Mutational analysis of a nanobody designed against TonB

The target is the energy transducer TonB from Sphingosinithalassobacter.

Target sequence: MLIASLLILATQDAAAAATPIDQAKWITAAQYPQGARDAGEEGTVGYVLLVDAEGKVTNCAISRPTRSWRLDTATCRILRERARFTPARDAQGRAVPGRFEGAFTWQLAR

Starting nanobody, numbered sequentially like the target: QVQLQESGGGLVQAGGSLRLSCAASGTTLRGNLVGWYRQAPGKEREFVATIFEGGITDYADSVKGRFTISRDNAKNTVYLQMNSLKPEDTAVYYCAVIQYGYGSRYYWGQGTQVTVSS

Here is the predicted structure of the unmutated complex.
Amino acid sequence: MLIASLLILATQDAAAAATPIDQAKWITAAQYPQGARDAGEEGTVGYVLLVDAEGKVTNCAISRPTRSWRLDTATCRILRERARFTPARDAQGRAVPGRFEGAFTWQLAR
Amino acid sequence: QVQLQESGGGLVQAGGSLRLSCAASGTTLRGNLVGWYRQAPGKEREFVATIFEGGITDYADSVKGRFTISRDNAKNTVYLQMNSLKPEDTAVYYCAVIQYGYGSRYYWGQGTQVTVSS
């Protein structure tokens, strides 16, 4: 019996969680990697973001890979560049680092 | 810094078996996503199999039931057991590691040739 799903949960003193800003705009169809498009690769990627007190992403990890190394790599590159947050807040209302778990489905248009 | 070395490739007749190994240094395989990809001449590198934290595995449909990925964390080594080999399995096989952290980089080995004759 291993630790089957040990998510390292950073227990924060946050009274309010980091909240995404315009999440639907972070990854767009124009960003589909050409090699993945040409190979017909699709999939749902899971990710974890660490977010600083200014609402910027400081770290990105793939928590659920696709079968496509191109889509996995592109996901964190794009999120590092484009994801923005209202930062987490502690009980005194001060901005603090936070954590955000999300997913994105890479799907080719029909 | 991260180095992956594949071995175990070779020439085999259709229906045969091979076992590939990938020894890692500069990182541990424990806690990371580890996988096998392959590239036939003139084709894109394609997914074969991955093994993830907790022993969760995934396989391309074309190899499911014939190939088995496994990992030995004490030896820092991942394996691909390939049974019932077909000429269509002919490719260079690459070991890959996704190291968690900034950028979620894929690290690749140099590859080992597998050739399946009819």

All structures and binding outcomes described here come from computation, and none has been measured.

1. G103Q/S104D, in the binder's CDR3, ranks lower than the starting design, which remains the baseline. The mutations replace a flexible glycine with a polar side chain and put a negative charge beside it. Neither design can be placed reliably on the target, so contacts cannot explain the decline.

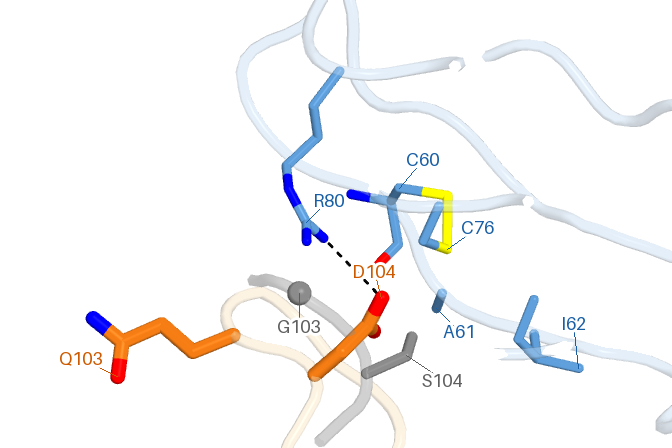
Binder mutations G103Q/S104D with target Cys60, Ala61, Ile62, Cys76 and Arg80; close-ups show old side chains in gray, new ones in orange and target residues in blue. Here and below, any dashes link polar atoms that lie close in one sampled model; the text follows the consensus of the predictions, so the two can differ.

2. I56V/Y100S/Y106W is predicted to weaken binding. It shortens a CDR2 side chain, removes one aromatic ring from CDR3 and enlarges another. The binding geometry is still uncertain, and the mutant is discarded.

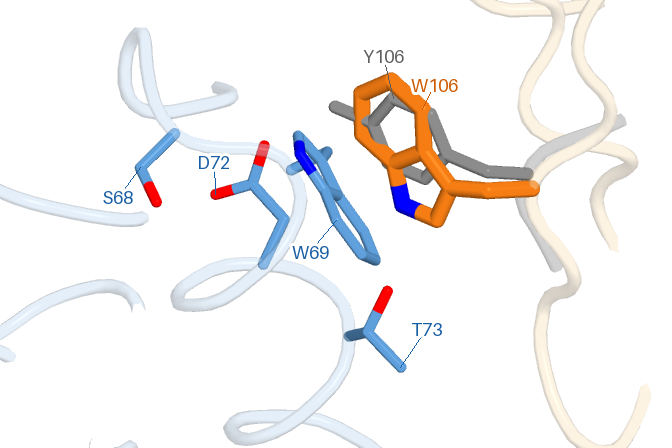
Binder mutation Y106W with target Ser68, Trp69, Asp72 and Thr73.

3. L33I/Y102F ranks about level with the baseline and is not kept. Both mutations are conservative, moving a side-chain branch in CDR1 and removing a hydroxyl in CDR3. No well-defined complex emerges.

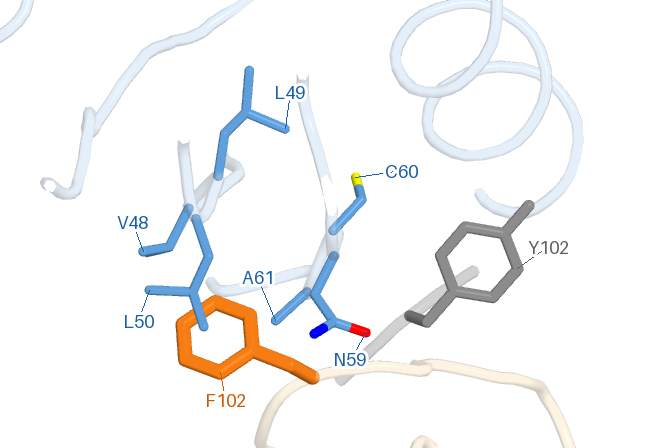
Binder mutation Y102F, with the old binder overlaid on the new pose, beside target Val48 to Leu50 and Asn59 to Ala61.

4. L33F/Y59W/Y102L leaves the modelled interaction essentially unchanged. With more aromatic bulk in CDR1 and CDR2 and an aliphatic residue in CDR3, the nanobody still has no dependable placement. The starting design stays as the baseline.

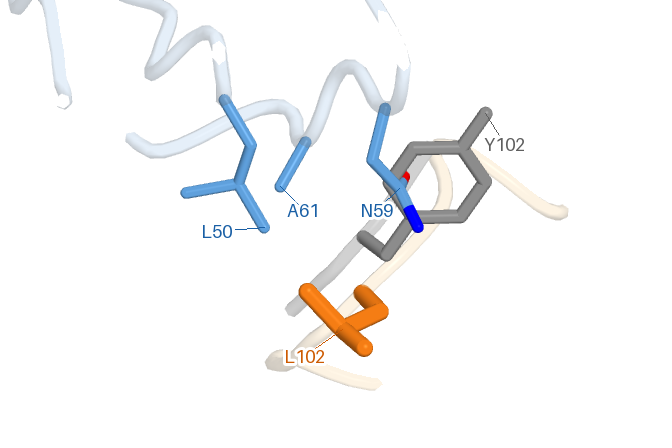
Binder mutation Y102L, with the old binder overlaid on the new pose, beside target Leu50, Asn59 and Ala61.

5. With L33P/F52T/G103D, the modelled interaction gets much stronger, and the mutant becomes the baseline. A defined complex now appears. Binder Pro33 in CDR1 rests against Pro65 in a target loop, a pairing of nonpolar rings, while binder Asp103 in CDR3 forms a salt bridge with Arg80 on a target helix. Binder Thr52 in CDR2 only grazes target Ser63 and Pro65. The proline and aspartate are plausible contributors, but this mutant cannot separate the three mutations.

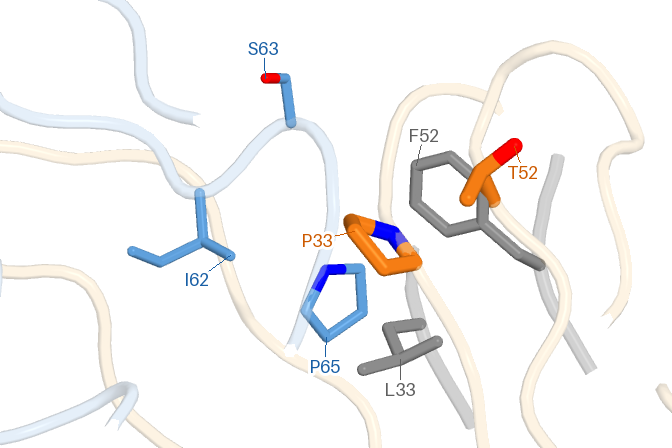
Binder mutations L33P/F52T with target Ile62, Ser63 and Pro65.

6. Y102G ranks about the same as the baseline and is not adopted. Binder Tyr102 brushes target Thr58, Asn59, Cys60 and Arg80, whereas the glycine hydrogen-bonds to Arg80 through its backbone. Binder Asp61 gains a salt bridge to target Arg67, but binder Ile98 loses its packing against target Pro65, and binder Ser104 its hydrogen bond to the target's Ile62 backbone. These changes may cancel, and the ring at binder position 102 appears dispensable.

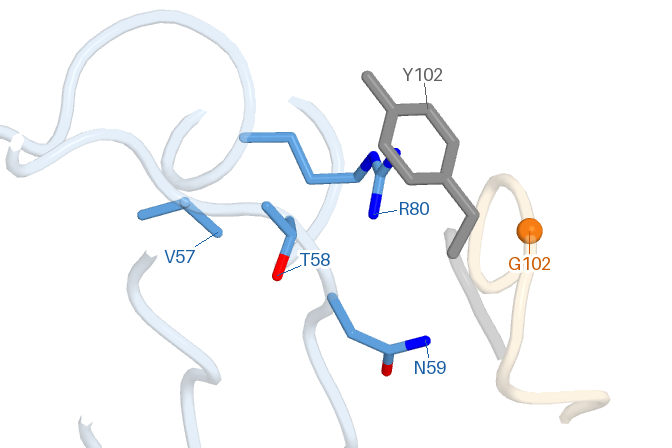
Binder mutation Y102G with target Val57, Thr58, Asn59 and Arg80.

7. E53S/I98S/G101Y/S104G improves the modelled interface, and all four mutations are carried forward. Binder Ser104 hydrogen-bonds to the backbone of target Ile62, whereas Gly104 pairs backbone to backbone with Cys60 in the same target strand. Binder Asp103 also gains a bond to that cysteine's backbone, and binder Asp61 a salt bridge to target Arg67. At binder position 98, packing against target Ile62 and Pro65 dwindles to a light touch on Ile62. Binder residue 101 stays marginal, and residue 53 has no persistent contact in either form. Glycine may let CDR3 fit the strand more closely, although its effect is not isolated.

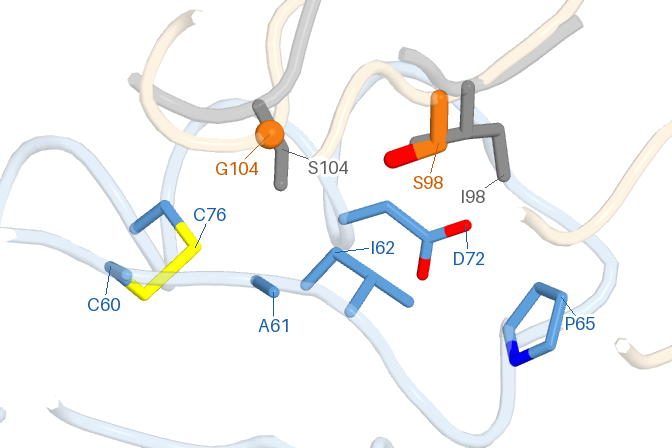
Binder mutations I98S/S104G with target Cys60, Ala61, Ile62, Pro65, Asp72 and Cys76.

8. Y59V/Q99E is predicted to strengthen binding and becomes the baseline. Binder Val59 keeps the tyrosine's hydrogen bond to target Arg67, which uses the binder's main chain and needs no ring. Binder residue 99 makes no lasting contact before or after. Elsewhere, binder Asp103 gains a hydrogen bond to target Asn59, while binder Glu44 loses a salt bridge to target Arg70. Contacts at the mutated sites do not explain the gain.

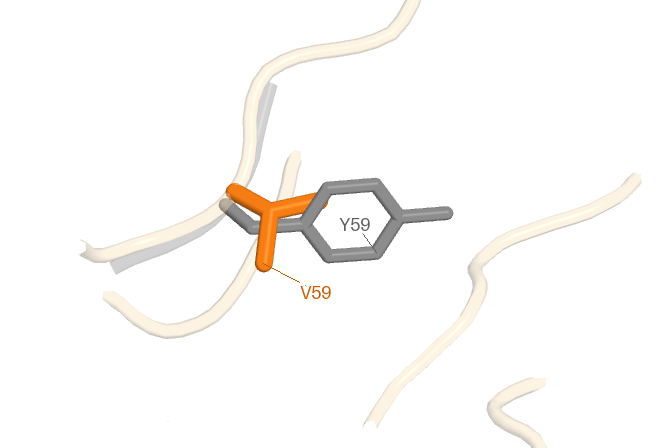
Binder mutation Y59V, with no target residue near enough to be drawn.

9. With T52F/D103G/G104S, the modelled interface deteriorates sharply, and the baseline stands. Binder Gly103 loses the aspartate's links to target Asn59, Cys60 and Arg80, and binder Ser104 lies against that arginine instead of bonding to the Cys60 backbone. Binder Phe52 makes fuller contact with target Arg64 and Pro65 than threonine does. However, the nanobody shifts, losing the contacts of its Pro33, Thr50 and Asp61 with target Ile62, Pro65 and Arg67, respectively. The added packing apparently cannot offset these losses.

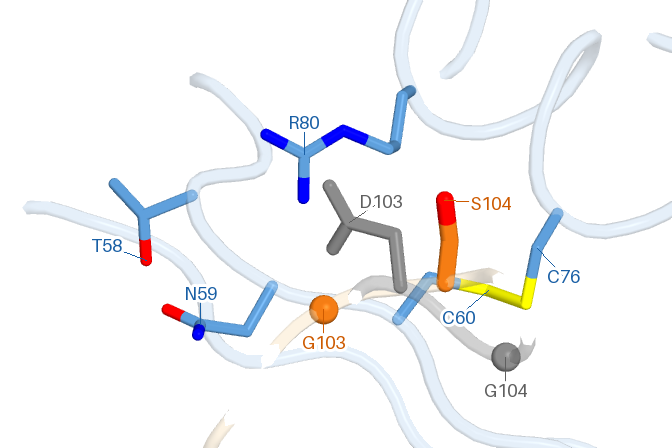
Binder mutations D103G/G104S with target Thr58, Asn59, Cys60, Cys76 and Arg80.

10. D103S ranks far lower and is rejected. Binder Ser103 still touches and hydrogen-bonds to target Arg80, but the salt bridge and the bonds to target Asn59 and Cys60 disappear. Binder Tyr100 also loses its backbone bond to target Asn59, while binder Ser98 gains packing against target Ile62. This single mutation isolates the value of the aspartate, whose carboxylate probably serves both to pair with the arginine and to hold CDR3 against the strand.

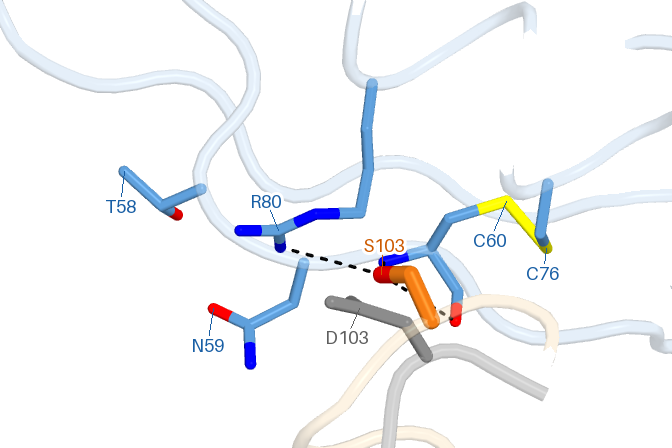
Binder mutation D103S with target Thr58, Asn59, Cys60, Cys76 and Arg80.

11. P33E/Y100D/Y106R makes the modelled interaction much weaker and is not kept. In the baseline, binder Pro33 sits against target Ile62 and Pro65, and binder Tyr100 against target Ala61, with a backbone bond to target Asn59. Binder Tyr106 contacts target Trp69 and Asp72 and hydrogen-bonds to the latter. The mutant has no reliable binding geometry. Charges are probably ill suited to these packing roles, though the loss cannot be assigned to any one mutation.

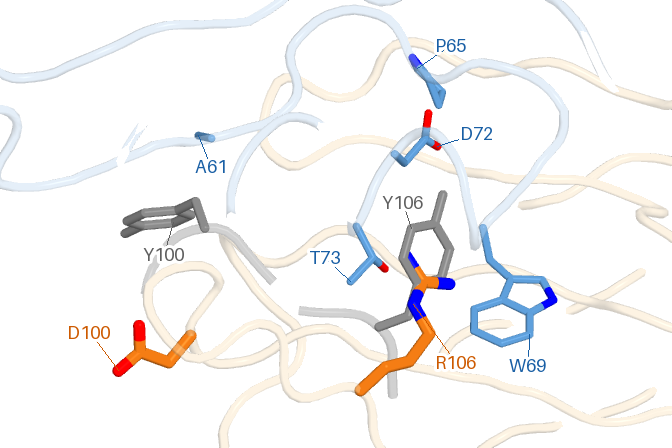
Binder mutations Y100D/Y106R with target Ala61, Pro65, Trp69, Asp72 and Thr73.

12. I56L/D58G/D103G is predicted to weaken binding greatly, leaving the baseline in place. Binder Ile56 has no consistent target contact, but binder Asp58 and Asp103 form salt bridges with target Arg67 and Arg80, respectively. Both carboxylates are removed, and the complex is no longer well defined. Given the sensitivity of binder position 103, the separate cost of D58G is unknown.

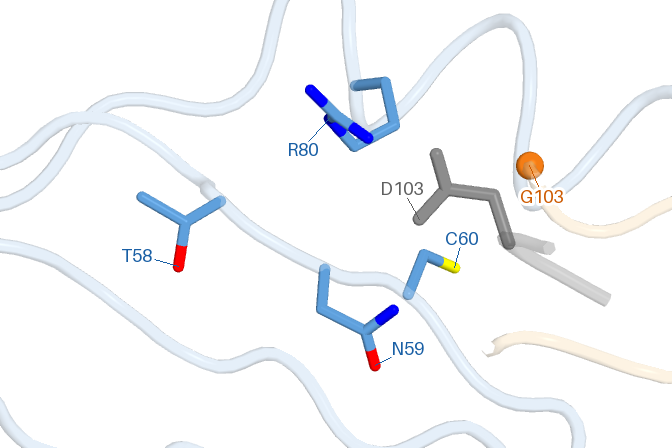
Binder mutation D103G, with the mutant overlaid on the earlier design's pose, beside target Thr58, Asn59, Cys60 and Arg80.

13. Y106R ranks far below the baseline and is dropped. Binder Tyr106 lies against target Trp69 and hydrogen-bonds to target Asp72, whereas the arginine mutant cannot be positioned with confidence. Although arginine could in principle pair with that aspartate, the site seems to prefer an aromatic ring bearing a hydroxyl. This mutation alone could account for the result of mutant 11.

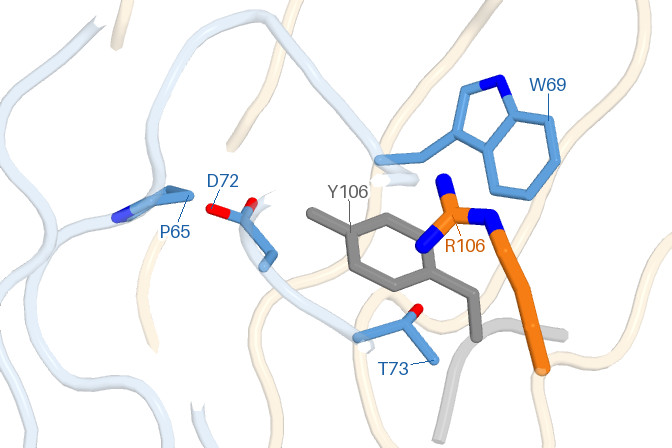
Binder mutation Y106R with target Pro65, Trp69, Asp72 and Thr73.

14. With G31D, the modelled interaction gets stronger, and the mutation joins the baseline. Neither glycine nor aspartate at this CDR1 position holds a contact with the target. Binder Glu44 regains its salt bridge to target Arg70, and binder Tyr100 loses its packing against target Ala61. An indirect effect through loop shape or attraction to the arginine-rich site is possible, but no contact at the mutated position explains the result.

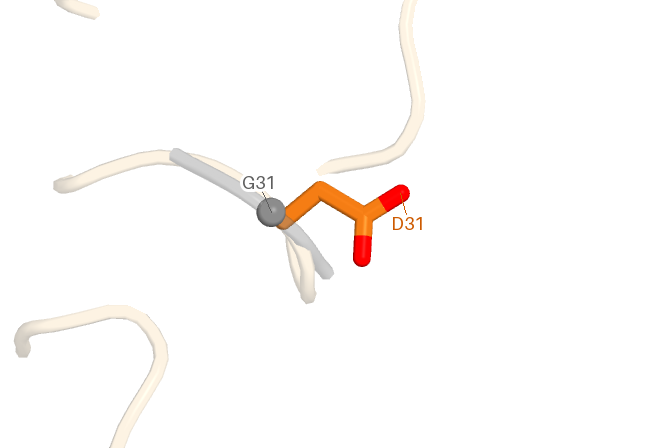
Binder mutation G31D, with no target residue close enough to appear.

15. P33L causes the modelled interface to deteriorate markedly, so proline is retained. Binder Leu33 meets the same target residues, Ile62 and Pro65. Binder Thr52 takes over from Thr50 against target Pro65, and binder Tyr100 returns to target Ala61. These modest changes do not explain so large a loss. Proline's compact ring or its restraint of the CDR1 backbone may be what matters, which suggests that L33P contributes to the gain in mutant 5.

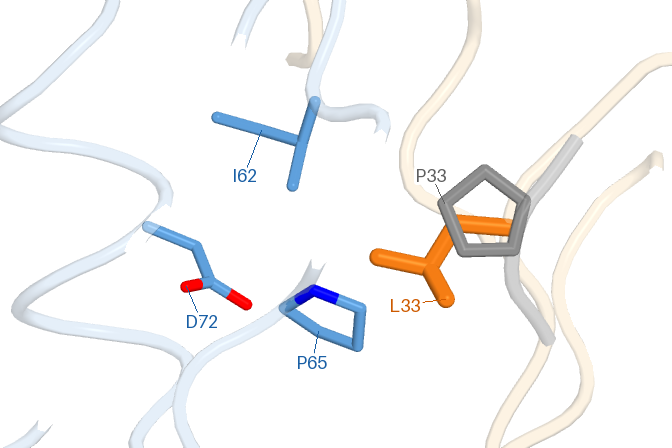
Binder mutation P33L with target Ile62, Pro65 and Asp72.

16. Y101S/D103E ranks much lower and is not carried forward. Binder residue 101 only skims target Asn59 in either form. Binder Glu103 still touches target Arg80, but lacks the aspartate's salt bridge and its hydrogen bonds to target Asn59 and Cys60. Binder Tyr100 trades its backbone bond to target Asn59 for packing against target Ala61. Since charge is conserved, the extra methylene probably misplaces the carboxylate, although Y101S may also contribute.

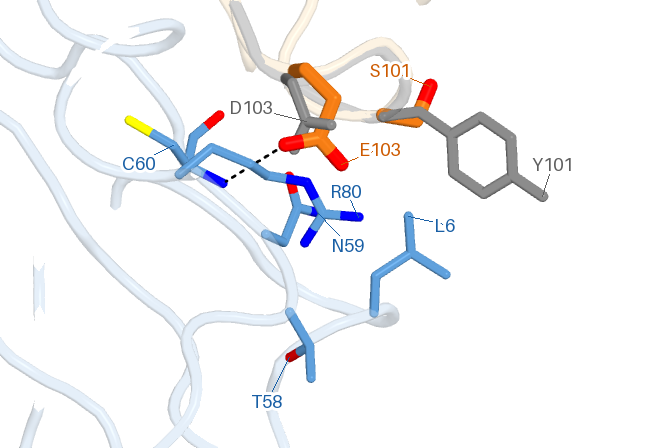
Binder mutations Y101S/D103E with target Leu6, Thr58, Asn59, Cys60 and Arg80.

17. For D58Y/Y100S/Y106W, the modelled interaction gets far weaker, and the baseline is unchanged. The replaced binder residues supply a salt bridge from Asp58 to target Arg67, a backbone bond from Tyr100 to target Asn59, and the contacts of Tyr106 with target Trp69 and Asp72. The mutant yields no trustworthy complex. The lost charge and the bulkier, hydroxyl-free tryptophan are plausible causes, but neither can be separated from Y100S.

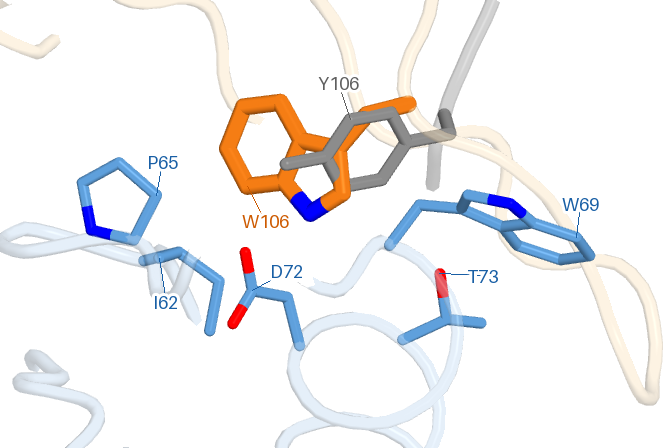
Binder mutation Y106W with target Ile62, Pro65, Trp69, Asp72 and Thr73.

18. V59L/Y100E is predicted to weaken binding substantially and is discarded. Binder Leu59 and Glu100 preserve the backbone bonds to target Arg67 and Asn59, respectively. The glutamate also meets target Ala61, and binder Tyr37 gains a hydrogen bond to the backbone of target Trp69. The contacts therefore do not explain the decline, and they show that a fuller set of contacts need not rank higher.

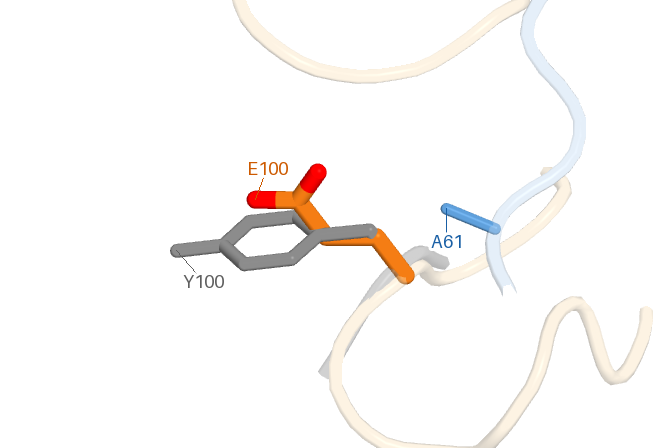
Binder mutation Y100E with target Ala61.

The best design overall is mutant 14, which carries G31D/L33P/F52T/E53S/Y59V/I98S/Q99E/G101Y/G103D/S104G. It ranks far higher than the starting nanobody, and its interface is predicted with confidence.

Final sequence: QVQLQESGGGLVQAGGSLRLSCAASGTTLRDNPVGWYRQAPGKEREFVATITSGGITDVADSVKGRFTISRDNAKNTVYLQMNSLKPEDTAVYYCAVSEYYYDGRYYWGQGTQVTVSS

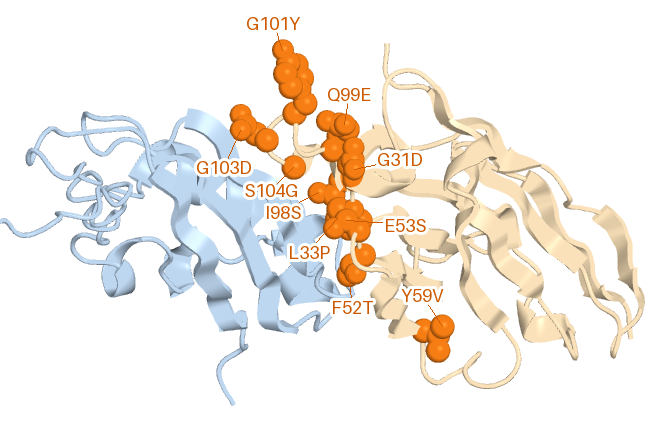
The whole final complex, with the target in pale blue, the binder in pale orange and side chains that differ from the start as orange spheres.

The predictions favor a binder that meets this target's arginines with acidic side chains and covers its exposed nonpolar residues with rings. Single mutations support three binder positions most directly. Asp103 links target Arg80 to the strand at Asn59 and Cys60, Pro33 fits against target Ile62 and Pro65, and Tyr106 combines packing against target Trp69 with a hydrogen bond to target Asp72.

Other features appear in the modelled complex but are not tested individually. Binder Asp58 and Asp61 pair with target Arg67, and binder Glu44 with target Arg70. The binder's framework sets Tyr37 and Trp108 against target Trp69 and Phe47 against target Arg67, while binder Thr50 meets target Pro65. The backbones of binder Val59, Tyr100 and Gly104 bond to target Arg67, Asn59 and Cys60, respectively. Away from these contacts, the predictions also prefer aspartate to glycine at binder position 31.

The clearest binder residues to avoid are serine at 103, leucine at 33 and arginine at 106. Combined mutants also argue, less directly, against glycine or glutamate at 103, tryptophan at 106, and replacement of Asp58 or Tyr100. At the central positions, the predictions appear to favor a particular side-chain length and shape as well as the appropriate charge or hydrophobicity.